The target is the S4 domain-containing protein YaaA from a Caldilineaceae bacterium.

Target sequence: MEEYIKLDQFLKLARVVQTGGEAKFLIQSGEVTVNGVEETRRGRKLYHGDLVMIEGEEMLVMMHDVDEEDFDEQDTAEEDEVEQ

Starting binder: SRREIIRRIREIFPEIFRGILRRRRRKKKKKKKKLKLKLSEEEERELIREISRALRRRLRKLGLDNITVRLNPYKKEEKGTITYIWAIILRRQ

A model of the two together, with the target as the first chain:
């Protein structure tokens, strides 16, 4: 129910770093904050809505579930009038 | 003001995401009960583009044109549920 991503994984996701070693070094150097608080643990759990900041860049963690029922919907006879 | 921008994004992003998924279901006229939820790299890029465009449009309507948004998805799959985790990178122009 509460999905999370670890801080080191998130920095790789955001392409702030390319490797786990880079992430570990950056986090342990104290240059990363989570929700305004310095974080030095690479395994810090980040949840939906958390805000990560490094070197003036703000990175918002957003999560959204997609289950198989969302793709298994029969959407027949509906018009495609809505477009943008 | 920065805190307000972040709050707005937290509010509108789920609406955008769900709207796009609904449109994708309607485009698929086929019923796939075991549709693999794994998207190809190409399909993921298109999803990212759709969400990015929708988010920028909503931010523009709120008067927040000076925010650049980049989305990087990560997906985790458990028991038929895929959770997309997004890094939304905010930069002022």

Every structure and every change in binding described here is a computed prediction, not a measurement.

Problem: Would swapping the starting binder for its N72H variant improve predicted binding?

Solution: Yes, an improvement. In the binder's first strand, N72 touches target L13 and hydrogen-bonds to its backbone. Histidine gives up that bond but lies against target L13, A14 and R15, so the ring's broader coverage may be what helps. This variant becomes the current lead.

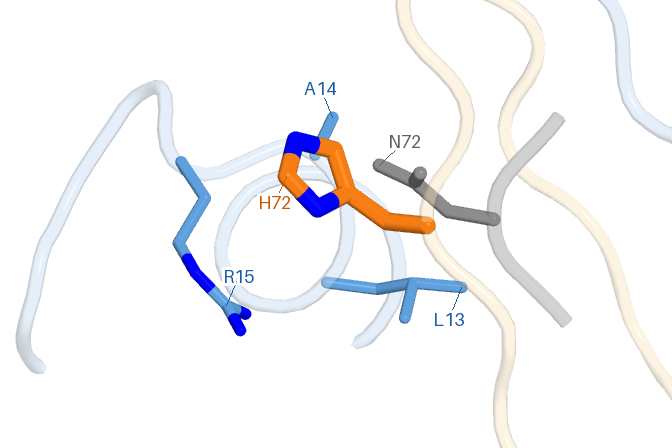
N72H beside target L13, A14 and R15, with the old side chain gray, the new one orange and target residues blue. Here and below, any dashes link polar atoms that lie close in one sampled model; the text goes by what most predictions agree on, which may be fewer bonds.

Problem: True or false: R22A would boost the binder's predicted affinity.

Solution: False; it stays about level. Neither arginine nor alanine at this position in the binder's first helix makes steady contact with the target. The edit is not kept.

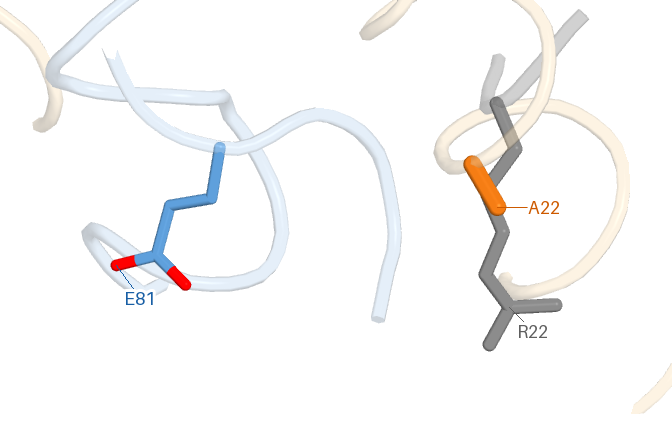
R22A, shown with target E81.

Problem: Will the target be bound less tightly after T83N+I85Y?

Solution: Yes, far less tightly, by prediction. Both positions lie in the binder's second strand. N83 loses threonine's contact with target E3. Y85 hydrogen-bonds to E3 and still touches target M63, but lacks isoleucine's packing against target I5. The binder shifts, breaking the backbone hydrogen bond between its I82 and target V66. Tyrosine may be too bulky here, though the two edits cannot be separated. Both are dropped.

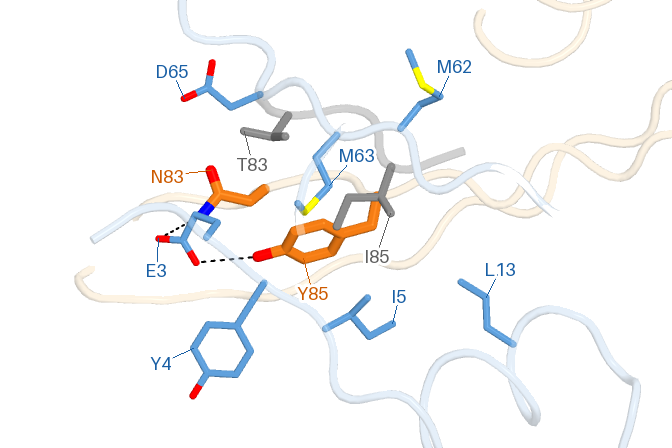
T83N+I85Y among target E3, I5, M63 and D65.

Problem: What happens to binding when the binder carries L90R?

Solution: It probably deteriorates sharply. Binder L90, in the second strand, forms a backbone hydrogen bond with target E58. Arginine could in principle do the same, yet the variant cannot be placed reliably on the target, so contacts offer no explanation. Leucine stays.

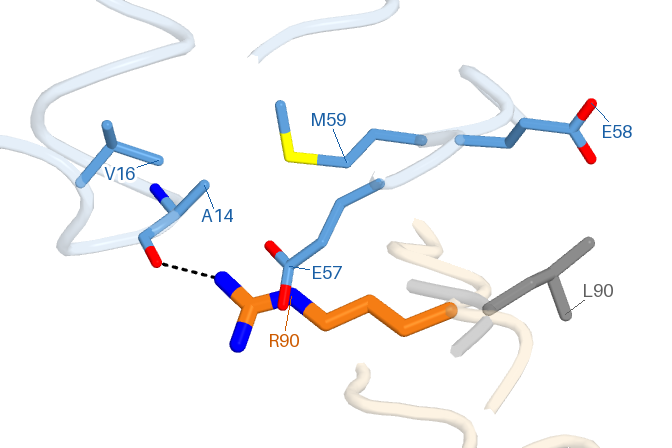
L90R near target E57, E58 and M59.

Problem: Would you expect I85E to destabilise the complex?

Solution: Yes, it is likely destabilised by a large margin. Binder I85 rests against target I5 and M63, and with glutamate no reliable binding arrangement emerges. Burying a charge among nonpolar side chains is costly. Taken with the tyrosine variant, this suggests a site suited to a compact hydrophobic residue, and isoleucine remains.

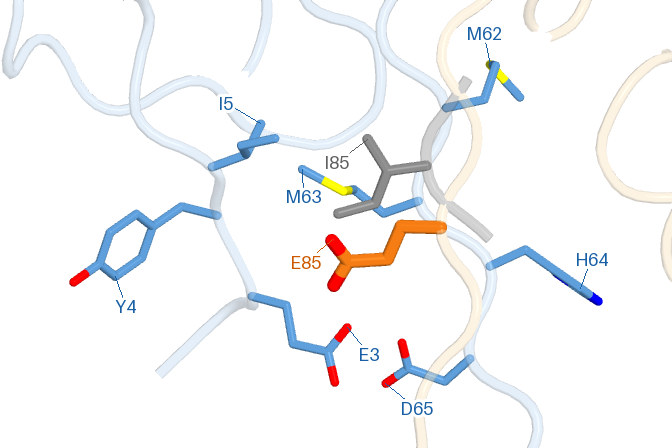
I85E with target E3, I5 and M63.

Problem: Would replacing the current lead with the T83Y variant improve predicted binding?

Solution: No, it is a lateral change. Binder T83 touches target E3, and tyrosine reaches target D65 as well. There seems to be room for a ring here, but the added contact brings no clear benefit, and the edit is set aside.

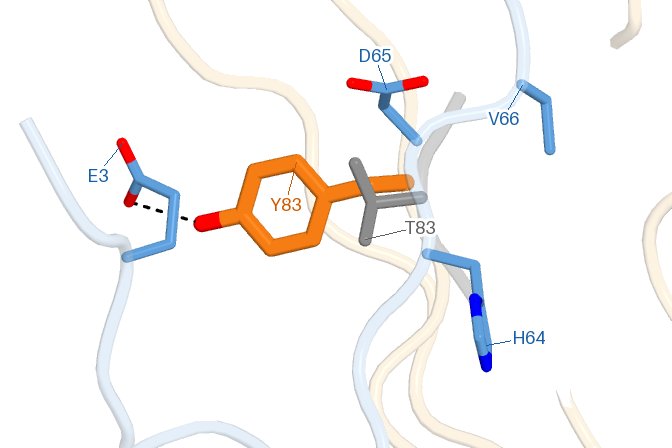
T83Y alongside target E3 and D65.

Problem: True or false: R26G would raise the computed affinity.

Solution: False; it is essentially unchanged. R26, in the binder's first helix, only grazes target D80, and glycine makes no lasting contact. Such a marginal meeting of opposite charges apparently contributes little. The current lead stands.

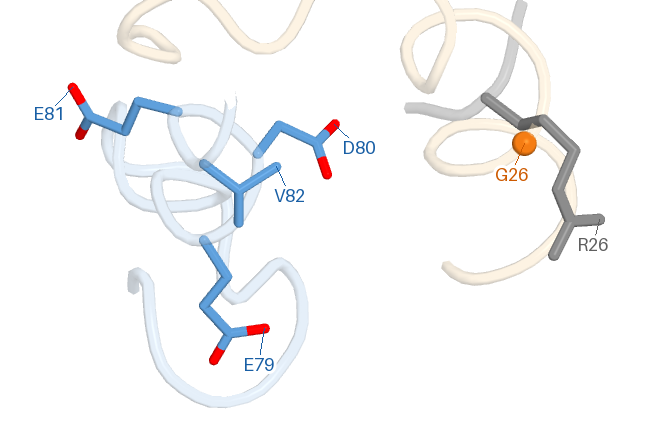
R26G near target E79, D80, E81 and V82.

Problem: Is the target expected to be held less tightly after K36T?

Solution: No, about equally tightly. This binder loop position has no steady partner as lysine or threonine. Elsewhere, binder R25 gains a hydrogen bond to the backbone of target V66, without evident advantage. The edit is not carried forward.

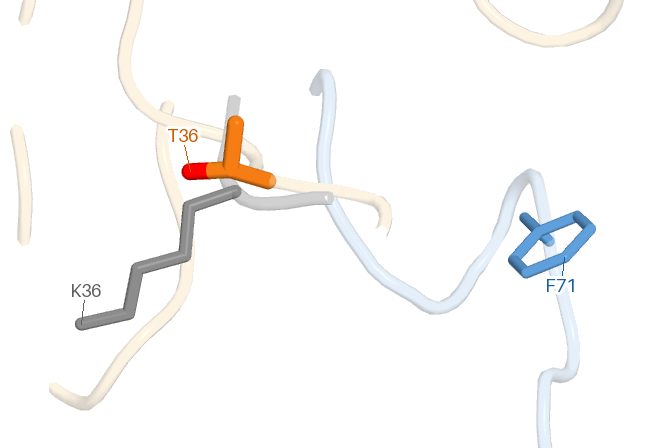
K36T, shown with target F71.

Problem: How does binding respond to I82L?

Solution: It probably improves. Both residues, early in the binder's second strand, make the same backbone hydrogen bond with target V66, so that contact does not explain the gain. Leucine's different branching may let other residues settle: binder L35 now packs against target F71, and binder R91 against target E57. I82L joins the current lead.

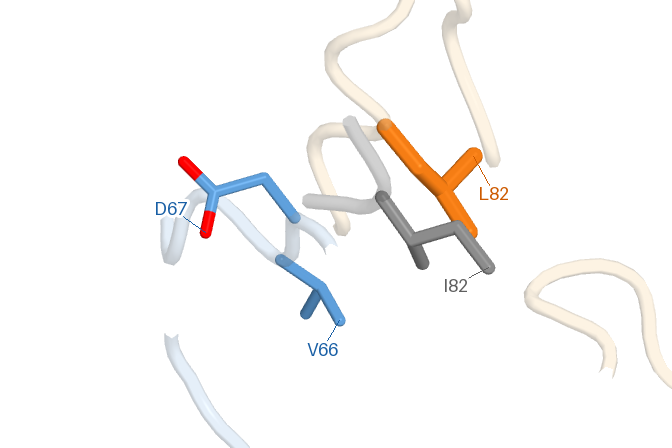
I82L beside target V66 and D67.

Problem: Would you expect L21Y+K79G to destabilise the complex?

Solution: No, it is likely stabilised. In the binder's first helix, L21 touches target V66, while tyrosine spans both V66 and target F71. Loop position 79 has no steady target contact before or after. Aromatic packing is a plausible cause, but glycine could also ease the turn between the binder's strands, and neither edit is tested alone. Both enter the current lead.

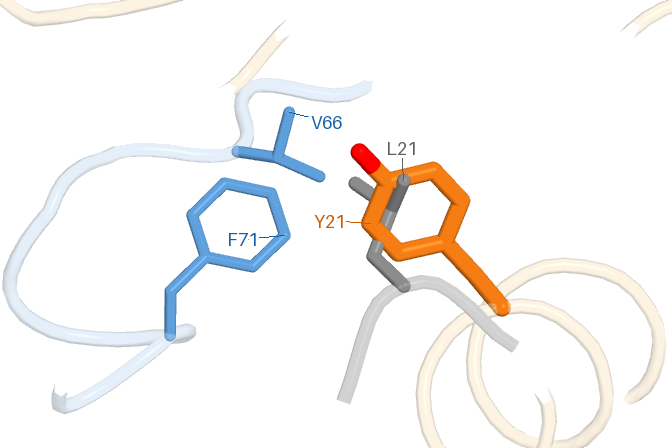
L21Y with target V66 and F71.

Problem: Would exchanging the current lead for the K76R+W86F variant improve predicted binding?

Solution: No, it is a large setback. In the binder's first strand, R76 keeps lysine's salt bridge to target E3 and hydrogen bond to the target Y4 backbone, but stops packing on E3. In the second strand, F86 retains tryptophan's backbone bond and packing with target M62. However, binder F13 and P14 lose target H64, and P14 also loses M62. The larger tryptophan may support that helix packing, though the pair leaves this uncertain. Neither edit is kept.

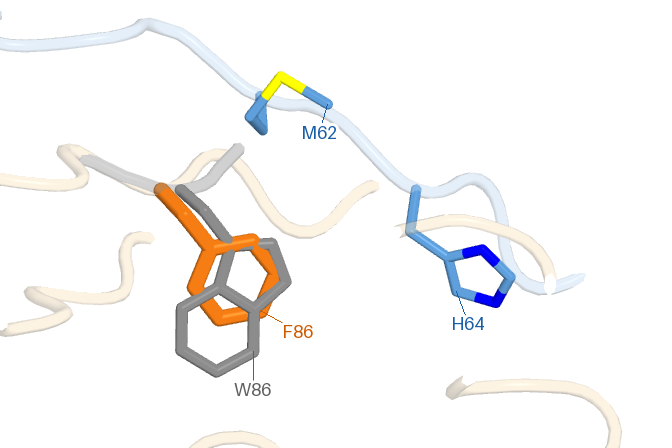
W86F next to target M62 and H64.

Problem: True or false: L37F+T81Q would boost predicted affinity.

Solution: False; it goes down. Binder loop residue L37 nestles against target D67, E68 and F71, whereas phenylalanine holds none of them, and binder Y21 loses F71 too. In the second strand, Q81 keeps threonine's contact with target D65, hydrogen-bonds to it and reaches D67. The lost packing may outweigh these polar gains. The pair is discarded.

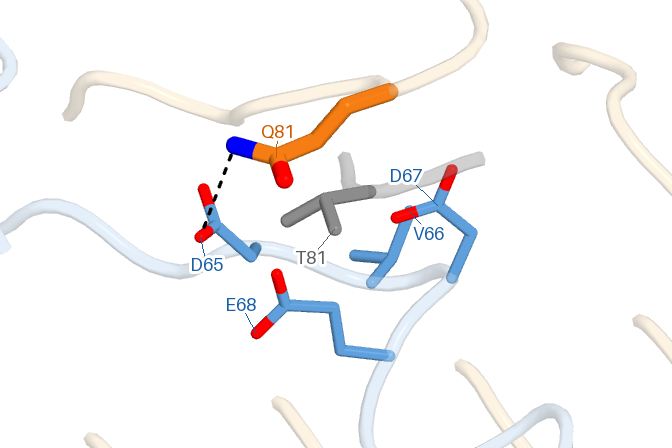
T81Q with target D65, V66, D67 and E68.

Problem: Will the target be bound less tightly after G80S?

Solution: Yes, weaker binding is predicted. Glycine and serine both merely brush target D67 and E68, so contacts do not account for it. The binder's turn may need a backbone shape that glycine adopts more easily. G80 stays.

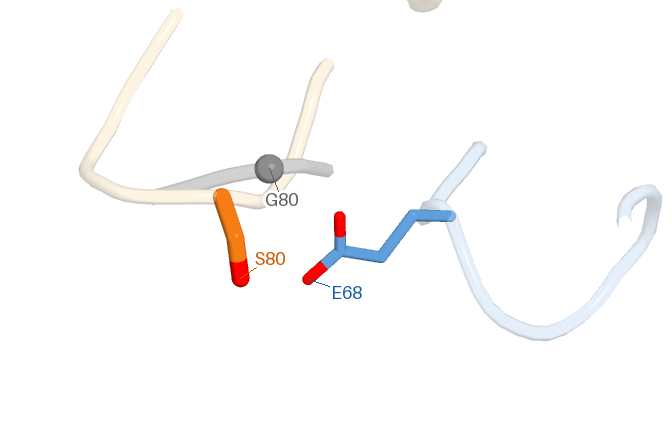
G80S near target E68.

Problem: What happens to binding when the binder carries I88L?

Solution: It probably deteriorates greatly. I88, in the binder's second strand, packs against target L60 and M62. Leucine keeps M62 and the backbone hydrogen bond to L60, but loses the packing on L60. The binder shifts, and its F13 and P14 leave target H64. Isoleucine branches closer to the backbone, which favors strands and may fit this spot better. It is retained.

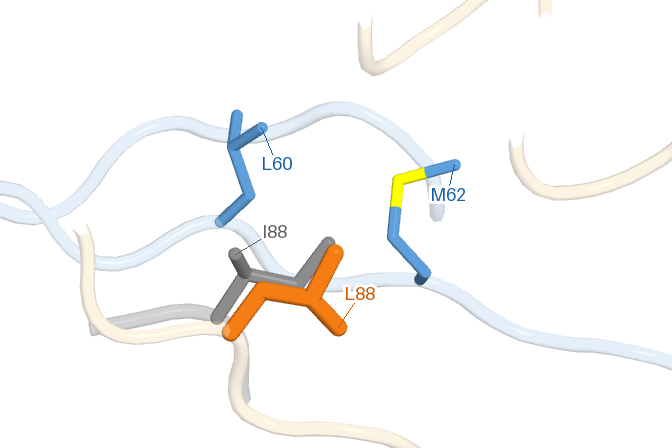
I88L against target L60 and M62.

Problem: Would you expect R10K+K76R to destabilise the complex?

Solution: No, stability likely stays about the same. In the binder's first helix, K10 reproduces arginine's hydrogen bond to the target G49 backbone and its packing on G49 and L60. Binder R76 still bonds to the target Y4 backbone, though its contacts with target E3 disappear. Tolerance of K76R here hints that W86F drives the earlier setback. The current lead is unchanged.

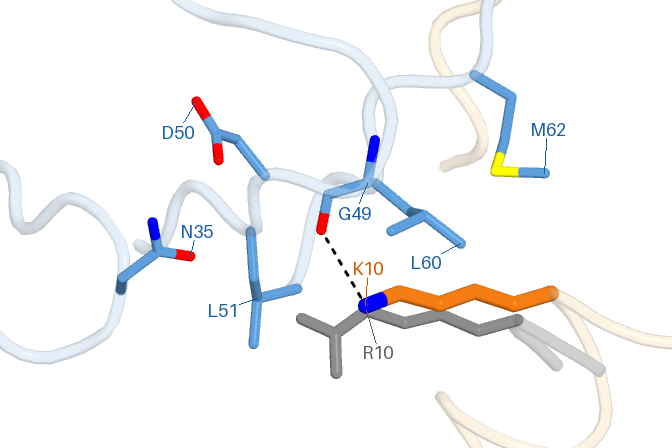
R10K with target G49, L51 and L60.

Problem: Would the K34N variant improve on the current lead's predicted binding?

Solution: No, it is a sideways move. Neither lysine nor asparagine at this binder loop position steadily engages the target, so there is little to gain or lose. The edit is left out.

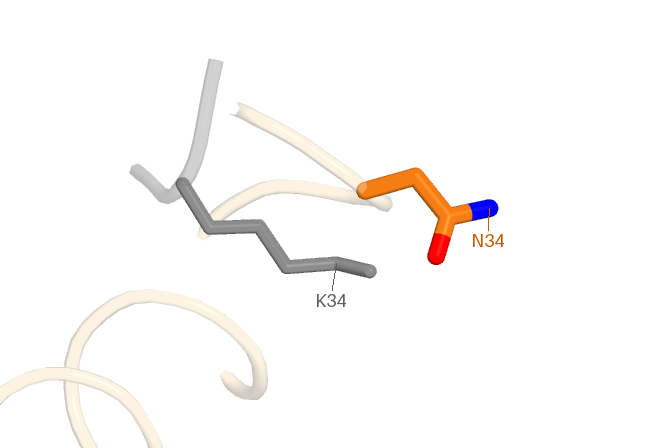
K34N, with the old binder laid onto the new pose and no target residue close enough to draw.

Problem: True or false: R10S+R23M would increase computed affinity.

Solution: False; it falls. Both edits are in the binder's first helix. Serine loses arginine's bond to target G49 and only skims target L60 and M62, while methionine gives up a faint contact with target V82. Since lysine is tolerated at position 10, lost reach is a reasonable explanation, although R23M may contribute. Neither edit is adopted.

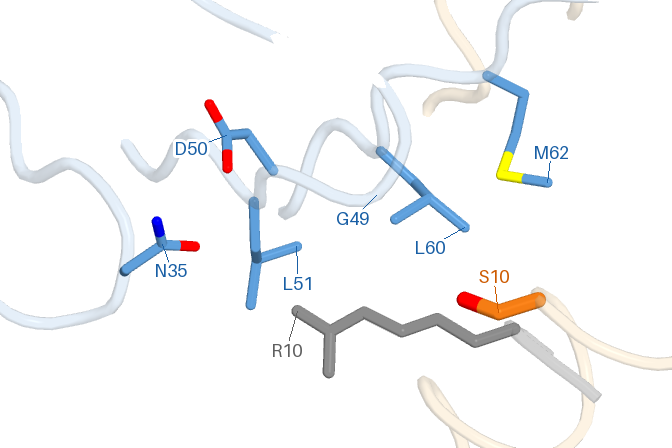
R10S with target G49, L60 and M62.

Problem: Is the target expected to be bound less tightly after R70E?

Solution: No, about as tightly. R70, in the binder's first strand, forms a salt bridge with target E57, and glutamate has no steady partner. Even reversing the charge costs little, suggesting that this bridge is dispensable. The edit is not kept.

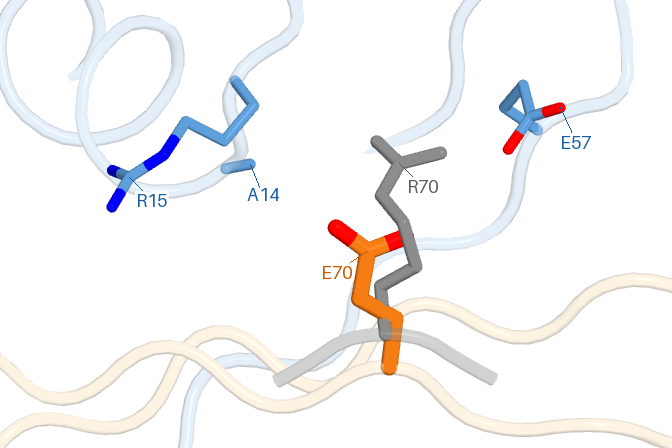
R70E near target A14, R15 and E57.

The best design carries L21Y+N72H+K79G+I82L. It is predicted to bind far better than the starting binder, with a confidently modelled interface.

Final binder: SRREIIRRIREIFPEIFRGIYRRRRRKKKKKKKKLKLKLSEEEERELIREISRALRRRLRKLGLDNITVRLHPYKKEEGGTLTYIWAIILRRQ

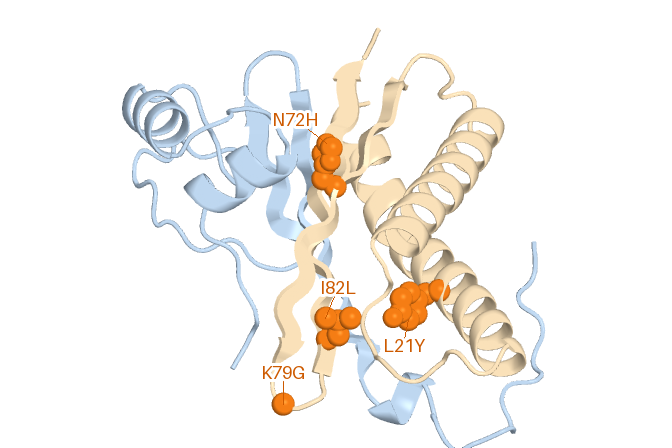
The whole final complex, with the target pale blue, the binder pale orange and side chains that differ from the start as orange spheres.

The predictions favor a binder that pairs a strand with this target, using backbone hydrogen bonds from binder positions 82, 84, 86, 88 and 90 to target V66, H64, M62, L60 and E58. Along that strand they favor leucine at 82 and 90, isoleucine at 85 against target I5 and M63, isoleucine at 88 against target L60 and M62, and probably tryptophan at 86.

Around this core, they favor histidine at binder position 72 over target L13, A14 and R15, and a long, positively charged side chain at 10 reaching target G49. Tyrosine at 21 and leucine at 37 appear to suit target F71, though both are tested only in paired edits. The binder's turn does best with glycine at 80 and accepts it at 79.

The changes to avoid, by prediction, are glutamate or probably tyrosine at binder position 85, arginine at 90, and even the modest switch to leucine at 88. The edits tried at binder positions 22, 26, 34, 36 and 70 make little computed difference, so close fit along the paired strands appears to matter more than peripheral charge.